# Substitutions in a minibinder against a DUF6794 protein

The target is a DUF6794 domain-containing protein from Monoglobus pectinilyticus.

Target sequence: MNLYSEIENIFPTLESLFSEKDLLKFKNTRIIDLYRYHFGLGTWIRNNLIYPKDSVLCDLFIENGIEQPDDMSSFIIKLFHYYVWNKI

Starting minibinder: SEERRERLRRLRARLARAKREADEALRRAGLEGQVVLSEEELEEAKAIYARVLVENFTEEELEELRRNGSGYPLVSVRALERAYAEVRQEQ

In silico complex, binder last:
């Protein structure tokens, strides 16, 4: 099972969490400012996709050498930002 | 040294647990369900994170984590200083 494939599979779910207005704001956020999403979106990602017992996504991150939850959610947010940017 | 590496490994494990505790505290404060935070909510989230960190670590331990490439959550040194002062006043 591939880490990037699993992350891509969650993008529609992440997108559904945003209003249209908030998604546009997220899209227009500079990469250097994405840290601002660490607590809102990032907390959601960690609590719902990383911390649950037996999370396949968490296991894939660990297999790929990413062991800290903050780094896992940061990685997902950056890829999601790229996805949103390229979609519109 | 090996002793230093093992101590840092234990500190990093404690940090991961403390950050999980902080994320739970954010959820209890109602901040987890909002994927986009206002500036006021962001400052509240930073304060909650900082408070959990200072409750779990000494200043020396946090500085050691900082020096050795272990990141804090996205909170400023000023936020940590405020949280530490608040904990002292409550004692």
């Amino acid at each position: 099972m591939n880490l990037y494939s699993e992350i891509e599979n969650i993008f529609p779910t992440l997108e559904s969490l945003f209003s249209e207005k908030d998604l546009l704001k997220f899209k227009n956020t500079r990469i250097i400012d994405l840290y601002r999403y660490h607590f809102g979106l990032g907390t959601w990602i960690r609590n719902n996709l990383i911390y649950p017992k037996d999370s396949v996504l968490c296991d894939l991150f660990i297999e790929n050498g990413i062991e800290q939850p903050d780094d896992m959610s940061s990685f997902i947010i950056k890829l999601f930002h790229y996805y949103v940017w390229n979609k519109i | 040294s090996e002793e230093r590496r093992e101590r840092l490994r234990r500190l990093r494990a404690r940090l991961a647990r403390a950050k999980r505790e902080a994320d739970e505290a954010l959820r209890r404060a109602g901040l987890e369900g909002q994927v986009v935070l206002s500036e006021e909510e962001l400052e509240e989230a930073k304060a909650i994170y900082a408070r959990v960190l200072v409750e779990n670590f000494t200043e020396e331990e946090l500085e050691e984590l900082r020096r050795n490439g272990s990141g804090y959550p996205l909170v400023s040194v000023r936020a940590l200083e405020r949280a530490y002062a608040e904990v002292r006043q409550e004692q």

All structures and binding effects described here were computed, not observed in experiments.

## D23K+Q34A

D23K+Q34A was predicted to bind worse than the starting design, which remained the reference. Asp23, in the binder's first helix, had formed a salt bridge with target Arg46 and hydrogen bonds with target Thr43 and Tyr51, while loop residue Gln34 only grazed the target. The mutant could not be placed reliably, but a positive lysine beside that arginine was a plausible cause.

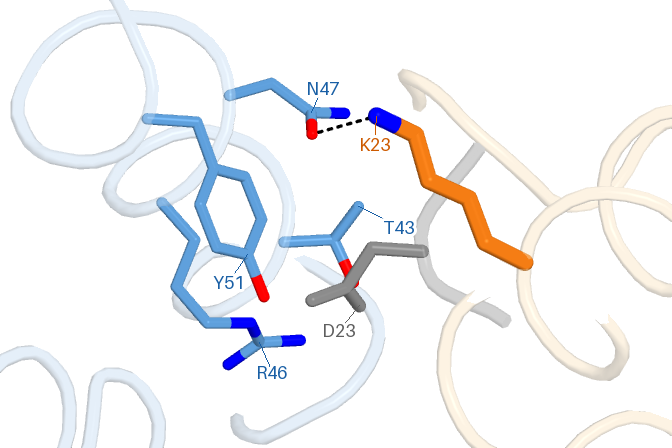
D23K beside target Thr43, Arg46, Asn47 and Tyr51, with the old side chain gray, the new one orange and target residues blue. Throughout, dashed lines are the polar contacts of just the one model drawn; the description keeps to bonds found in a majority of the models.

## Y49L+V75E

Y49L+V75E was predicted to be neutral and was not adopted. In the binder's second helix, leucine rested against target Phe39 as Tyr49 had, suggesting that this contact did not require a second aromatic ring. Binder position 75 made no lasting contact with either side chain.

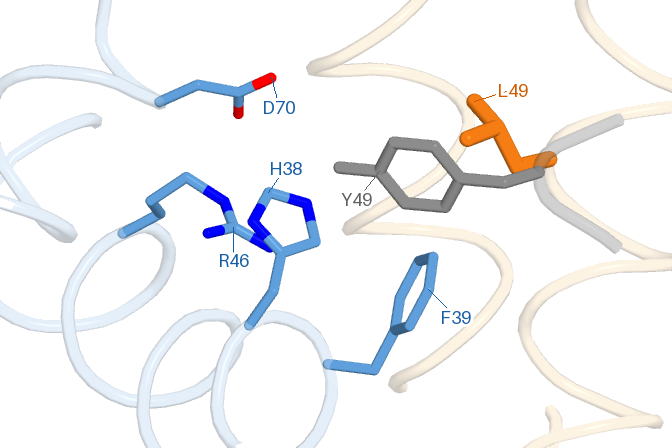
Y49L with target His38, Phe39, Arg46 and Asp70.

## D23K+V35E

The prediction for D23K+V35E was strongly deleterious, so the reference stood. Binder Val35 had nestled among target Leu17, Phe18 and Leu41, its backbone hydrogen-bonded to that of Leu41. No dependable complex emerged for the mutant. Putting a carboxylate in this hydrophobic patch probably compounded the charge reversal at binder position 23.

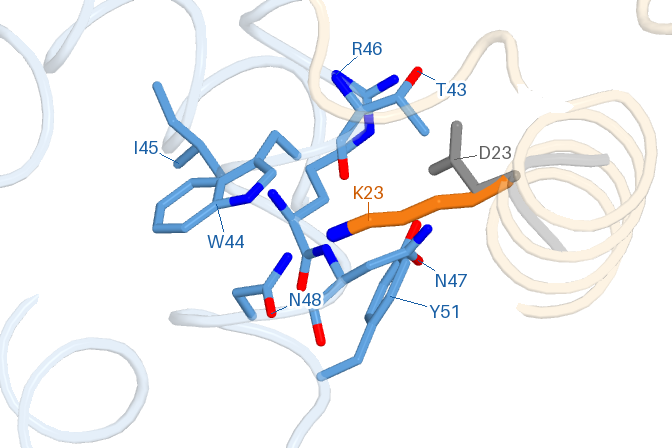
D23K, with the mutant laid onto the reference pose, near target Thr43, Arg46 and Tyr51.

## D23Q+Y49T

D23Q+Y49T was predicted to be harmful and was discarded. Glutamine lacked the charge with which binder Asp23 had paired with target Arg46, and threonine offered target Phe39 less surface than tyrosine. The mutant's binding mode was uncertain, and either loss could have mattered.

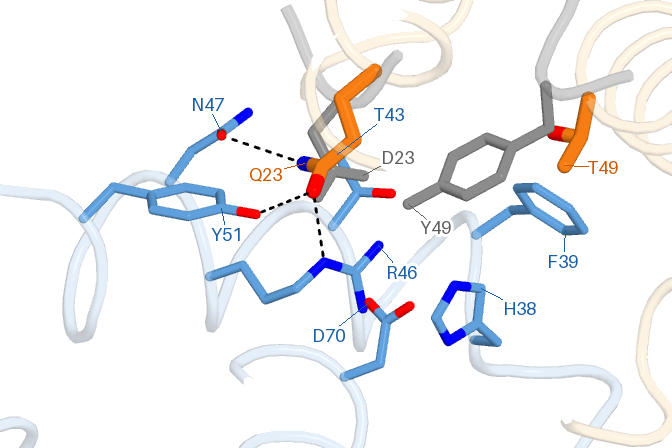
D23Q+Y49T with target residues including Phe39, Arg46 and Tyr51.

## R20V+R27I

Predicted binding was worse for R20V+R27I, leaving the reference unchanged. In the binder's first helix, Arg20 had lain against target Tyr51 and hydrogen-bonded to its backbone, whereas Arg27 only brushed target Asn47. The mutant's placement was unreliable, but a short, nonpolar valine could not have supplied Arg20's hydrogen bond.

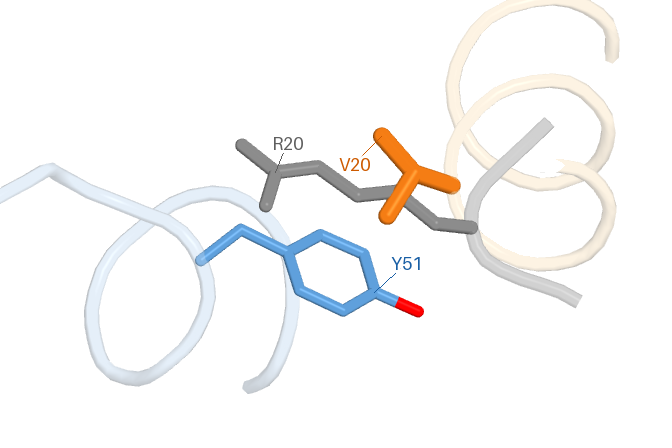
R20V beside target Tyr51.

## K19V+P73S

K19V+P73S was predicted to be highly beneficial and became the reference. In the binder's first helix, Val19 kept contact with target Asp70 but gave up lysine's salt bridge. In the loop, where Pro73 had scarcely reached the target, Ser73 made a backbone hydrogen bond with target Asp71. Binder Ala16 and Tyr49 also gained hydrogen bonds to target Gln68 and His38, respectively.

Serine frees both the backbone amide and the rotation that proline restricts, so the loop may have settled into a closer fit. The contributions of the two substitutions could not be separated.

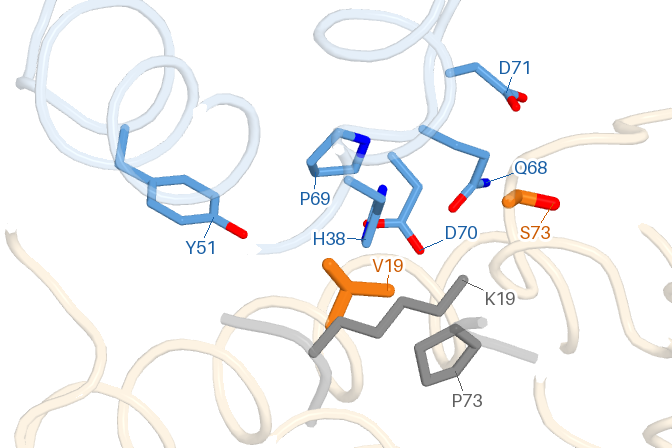
K19V+P73S with target residues including His38, Gln68, Asp70 and Asp71.

## E32T+L42V

E32T+L42V was predicted to bind better and was carried forward. Binder loop residue Glu32 had only skimmed target Thr43 and Asn47 in the reference, whereas the compact threonine sat against Thr43. In the binder's second helix, Val42 made lighter contact with target Phe39 than leucine had. The contacts did not clearly explain the gain.

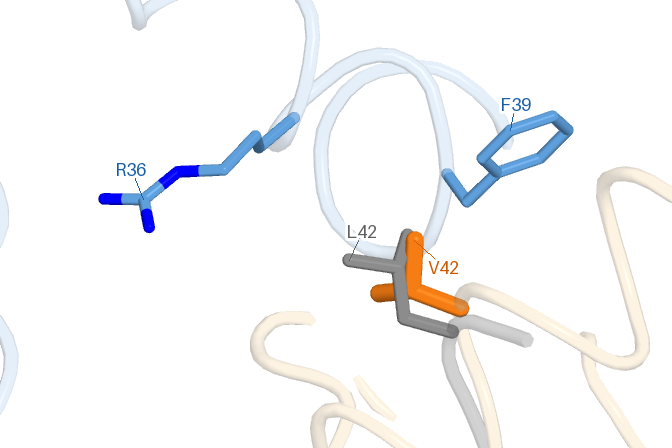
L42V with target Arg36 and Phe39.

## V36F+Y49F

A harmful effect was predicted for V36F+Y49F, and it was rejected. Binder loop residue Val36 had touched target Phe18 and Asp22, but the bulkier phenylalanine lay against target Lys25 and Tyr37 instead. Binder Phe49 still met target Phe39 but lacked the hydroxyl that had bonded to target Arg46 in this reference. Either the displaced loop contact or the missing bond might have been responsible.

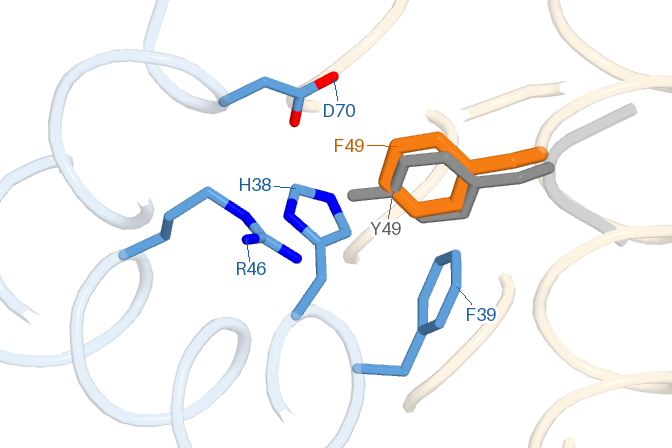
Y49F with target His38, Phe39, Arg46 and Asp70.

## L15I+K46E+L74G

L15I+K46E+L74G was predicted to be helpful and replaced the reference. In the binder's helices, Ile15 and Glu46 made less contact than their predecessors with target Gln68 and Phe39, respectively. Loop residue Gly74 lay lightly against target His38 and Phe39, and its neighbor Ser73 gained a backbone hydrogen bond with His38. Binder Tyr49 bonded to target Asp70, although binder Ala16 lost its bond with Gln68. Glycine may have let the loop approach more closely, but its effect was not isolated.

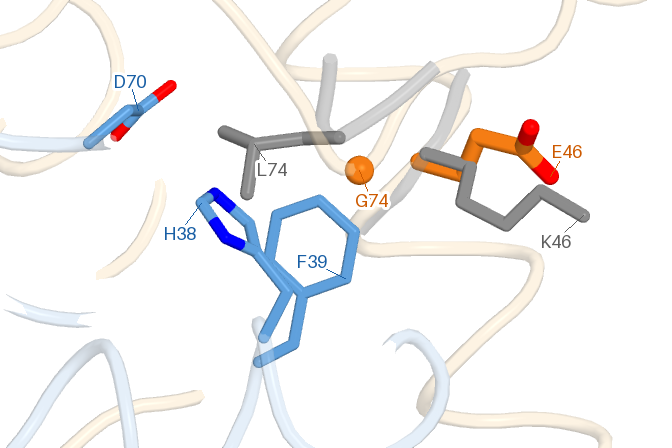
L74G and K46E with target His38, Phe39 and Asp70.

## G71N+G74K

G71N+G74K was predicted to bind much worse and was dropped. Both binder loop glycines had made only glancing contacts. Asn71 stayed peripheral and Lys74 leaned on target His38, but binder Ser73 lost its backbone hydrogen bonds with target His38 and Asp70. The loop's fit may have depended on the small size or backbone freedom of one or both glycines.

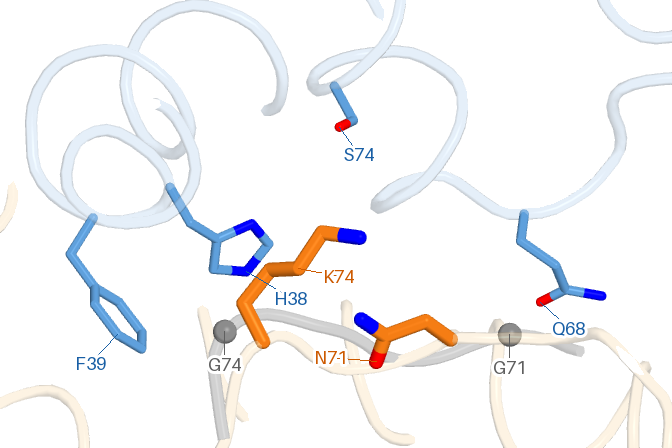
G74K and G71N with target His38, Phe39, Gln68 and Ser74.

## A45E+G71S

A45E+G71S was predicted to be deleterious, and the reference was retained. In the binder's second helix, glutamate still touched target Phe39, but it placed a charge where alanine had offered a methyl group. Binder Ser71 lost glycine's faint contacts with target Gln68 and Asp70. Shielding a carboxylate from water or restricting the loop could each have carried a cost.

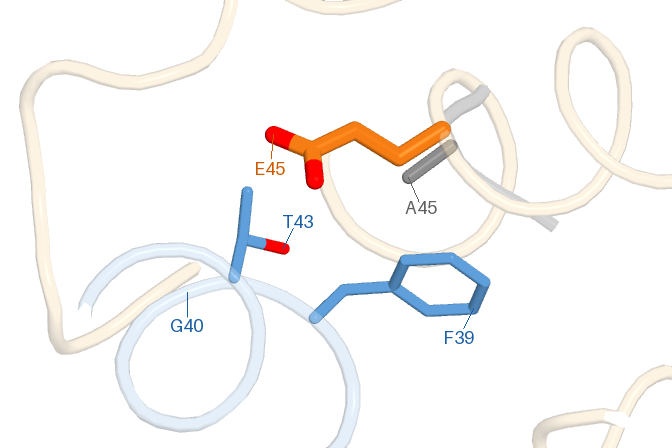
A45E with target Phe39, Gly40 and Thr43.

## L26M+Y49R

L26M+Y49R left predicted binding about the same and was not kept. Met26, in the binder's first helix, preserved leucine's contact with target Phe39. Binder Arg49 also met that ring, hydrogen-bonded to target His38 and replaced tyrosine's hydrogen bond to target Asp70 with a salt bridge. Repulsion from target Arg46 and a lost backbone bond between binder Ser73 and His38 may have offset these gains.

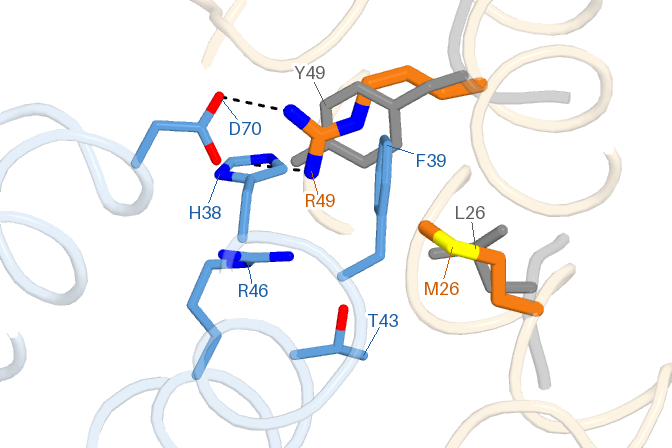
Y49R and L26M with target residues including Phe39, Arg46 and Asp70.

## L37F+V42L

L37F+V42L was predicted to be harmless but offered no gain, so the reference stayed. Binder loop residue Phe37 covered target Phe39 and Gly40 as leucine had, and restoring binder Leu42 gave fuller contact with Phe39. Elsewhere, binder Arg27 gained a hydrogen bond to target Asn47, while binder Arg12 and Arg20 lost theirs to the target. The surface around Phe39 appeared to accept larger hydrophobic groups without rewarding them.

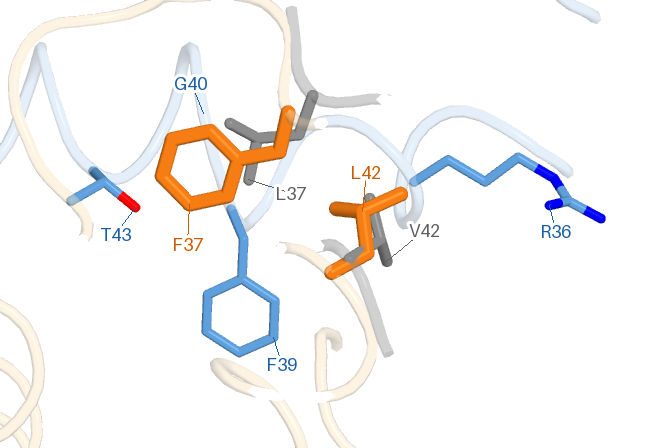
L37F+V42L with target Arg36, Phe39, Gly40 and Thr43.

## T32N+Y49E

The predicted effect of T32N+Y49E was neutral, and neither substitution was adopted. Binder Asn32 touched target Thr43 more lightly than threonine had. Binder Glu49 kept contact with target Phe39 but lost the hydrogen bond to target Asp70 and brought a like charge close to it. The contacts did not explain this tolerance, but position 49 had now accommodated either charge.

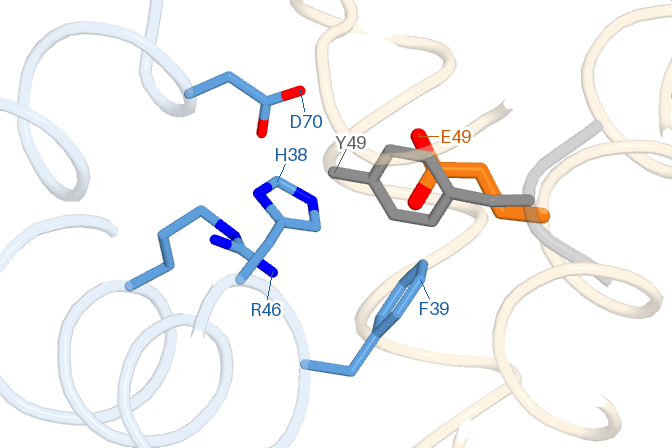
Y49E with target His38, Phe39, Arg46 and Asp70.

## R20H+D23Q+L37M

R20H+D23Q+L37M was predicted to be very harmful and was set aside. Binder His20 lost arginine's hold on target Tyr51. Binder Gln23 hydrogen-bonded to target Arg46 and Tyr51 but could not form a salt bridge. Since binder Met37 preserved the contacts with target Phe39 and Gly40, the two helix substitutions were the likelier causes.

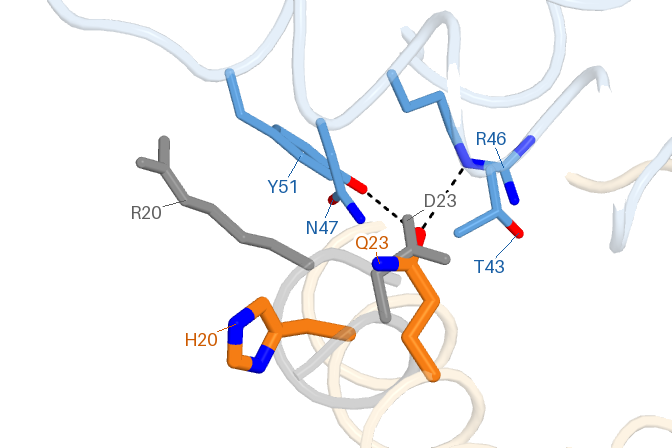
D23Q and R20H with target Thr43, Arg46, Asn47 and Tyr51.

## A16G+D23K

Much worse binding was predicted for A16G+D23K, which was not retained. Binder Gly16 lost alanine's slight contacts with target Gln68 and Pro69, and glycine tends to destabilize helices. Binder Lys23 formed a salt bridge with target Asp70 but sat near the positive target Arg46, and binder Arg20 lost its bond to the backbone of target Tyr51. The new ion pair apparently did not compensate.

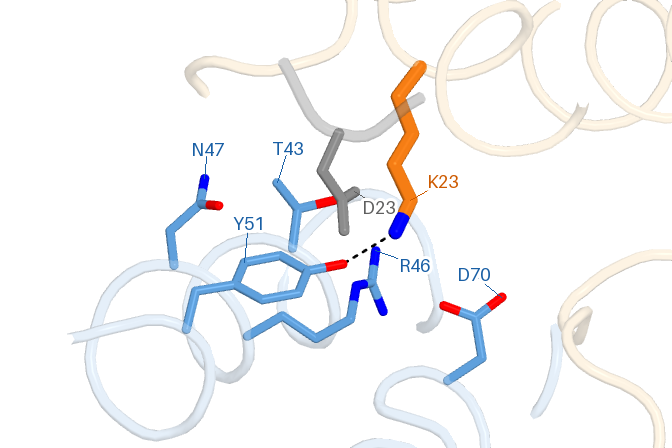
D23K with target residues including Arg46, Tyr51 and Asp70.

## A16L+R20Q+D23N

A16L+R20Q+D23N was predicted to be strongly deleterious, so the reference held. Binder Leu16 made fuller contact with target Gln68 and Pro69, but binder Gln20 hardly reached target Tyr51. Binder Asn23 kept aspartate's contact and hydrogen bond with Tyr51 while losing the salt bridge to target Arg46. Because asparagine closely matches aspartate in shape, this suggested a role for the charge, although the other substitutions confounded the comparison.

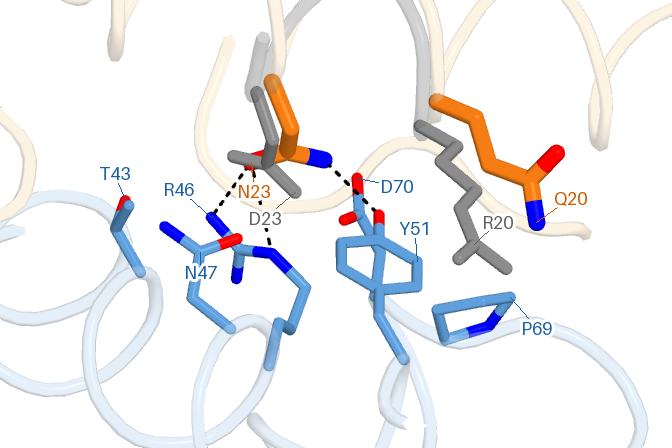
D23N and R20Q with target residues including Arg46, Tyr51 and Asp70.

## R20M+Y49I

R20M+Y49I was predicted to bind far worse and was rejected. No trustworthy arrangement was found for the complex. Methionine could not reproduce binder Arg20's hydrogen bond to the backbone of target Tyr51, nor isoleucine that of binder Tyr49 to target Asp70. Earlier tolerance at position 49 pointed toward R20M, though the branched isoleucine might also have fitted poorly.

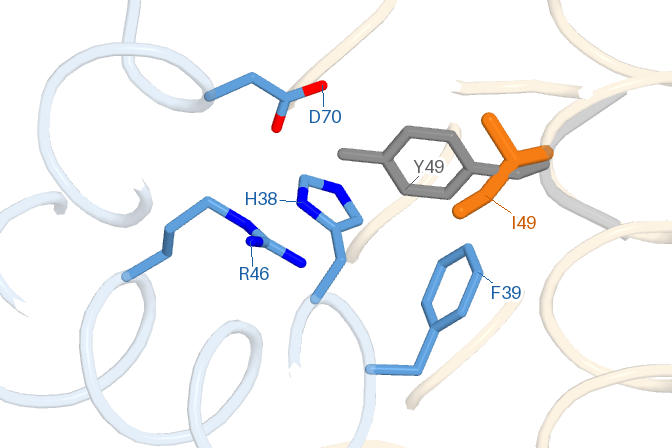
Y49I, with the mutant laid onto the reference pose, near target His38, Phe39, Arg46 and Asp70.

## D23Y+L31V

For D23Y+L31V the prediction was markedly harmful, and the reference was kept. Binder Tyr23 hydrogen-bonded to target His38, Arg46 and Asp70, but the salt bridge disappeared, and binder positions 20 and 23 both lost contact with target Tyr51. Binder loop position 31 made no persistent contact before or after. The large, uncharged ring therefore probably disrupted more than its new bonds repaid.

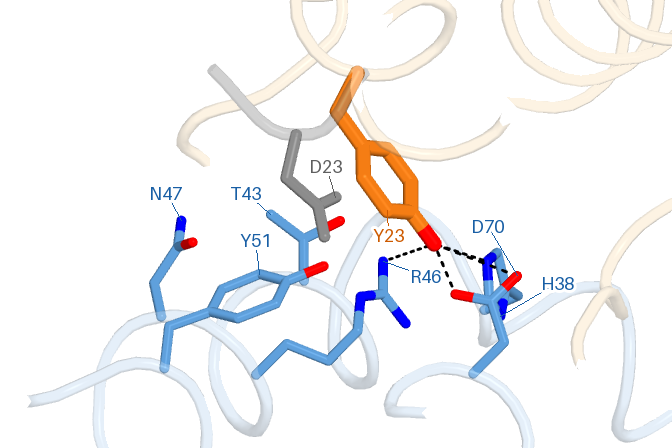
D23Y with target residues including His38, Arg46, Tyr51 and Asp70.

## What the target favors

The best design combined L15I+K19V+E32T+L42V+K46E+P73S+L74G. It was predicted to bind far better than the starting design, with a confidently modelled interface.

Final minibinder: SEERRERLRRLRARIARAVREADEALRRAGLTGQVVLSEEEVEEAEAIYARVLVENFTEEELEELRRNGSGYSGVSVRALERAYAEVRQEQ

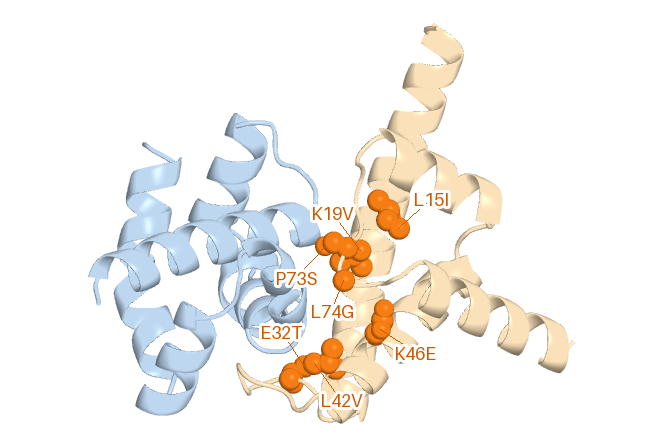
The final complex, with the target pale blue, the binder pale orange and side chains that differ from the start shown as orange spheres.

The predictions favored a small, negative side chain at binder position 23, paired with target Arg46 and Tyr51, and a long hydrogen-bond donor at position 20 that could reach the Tyr51 backbone. Every mutant that replaced Asp23 or Arg20 fared worse, although each carried another substitution as well.

Hydrophobic contacts formed a second part of the interface. Binder Val35 and Val36 met the patch around target Phe18, while binder Leu26, Leu37, Ala45 and Tyr49 surrounded target Phe39. Positions 26 and 37 tolerated other nonpolar residues. Position 49 accepted leucine, arginine or glutamate, whereas mutants with threonine, isoleucine or phenylalanine there fared worse, possibly because of the accompanying substitutions.

Near target His38 and Asp70, the predictions favored a binder loop with Ser73 making hydrogen bonds and glycines at 71 and 74, together with valine at helix position 19. They argued against enlarging those glycines, adding bulk at binder position 36, introducing a negative charge at 35 or 45, and giving up the charged pair at 20 and 23.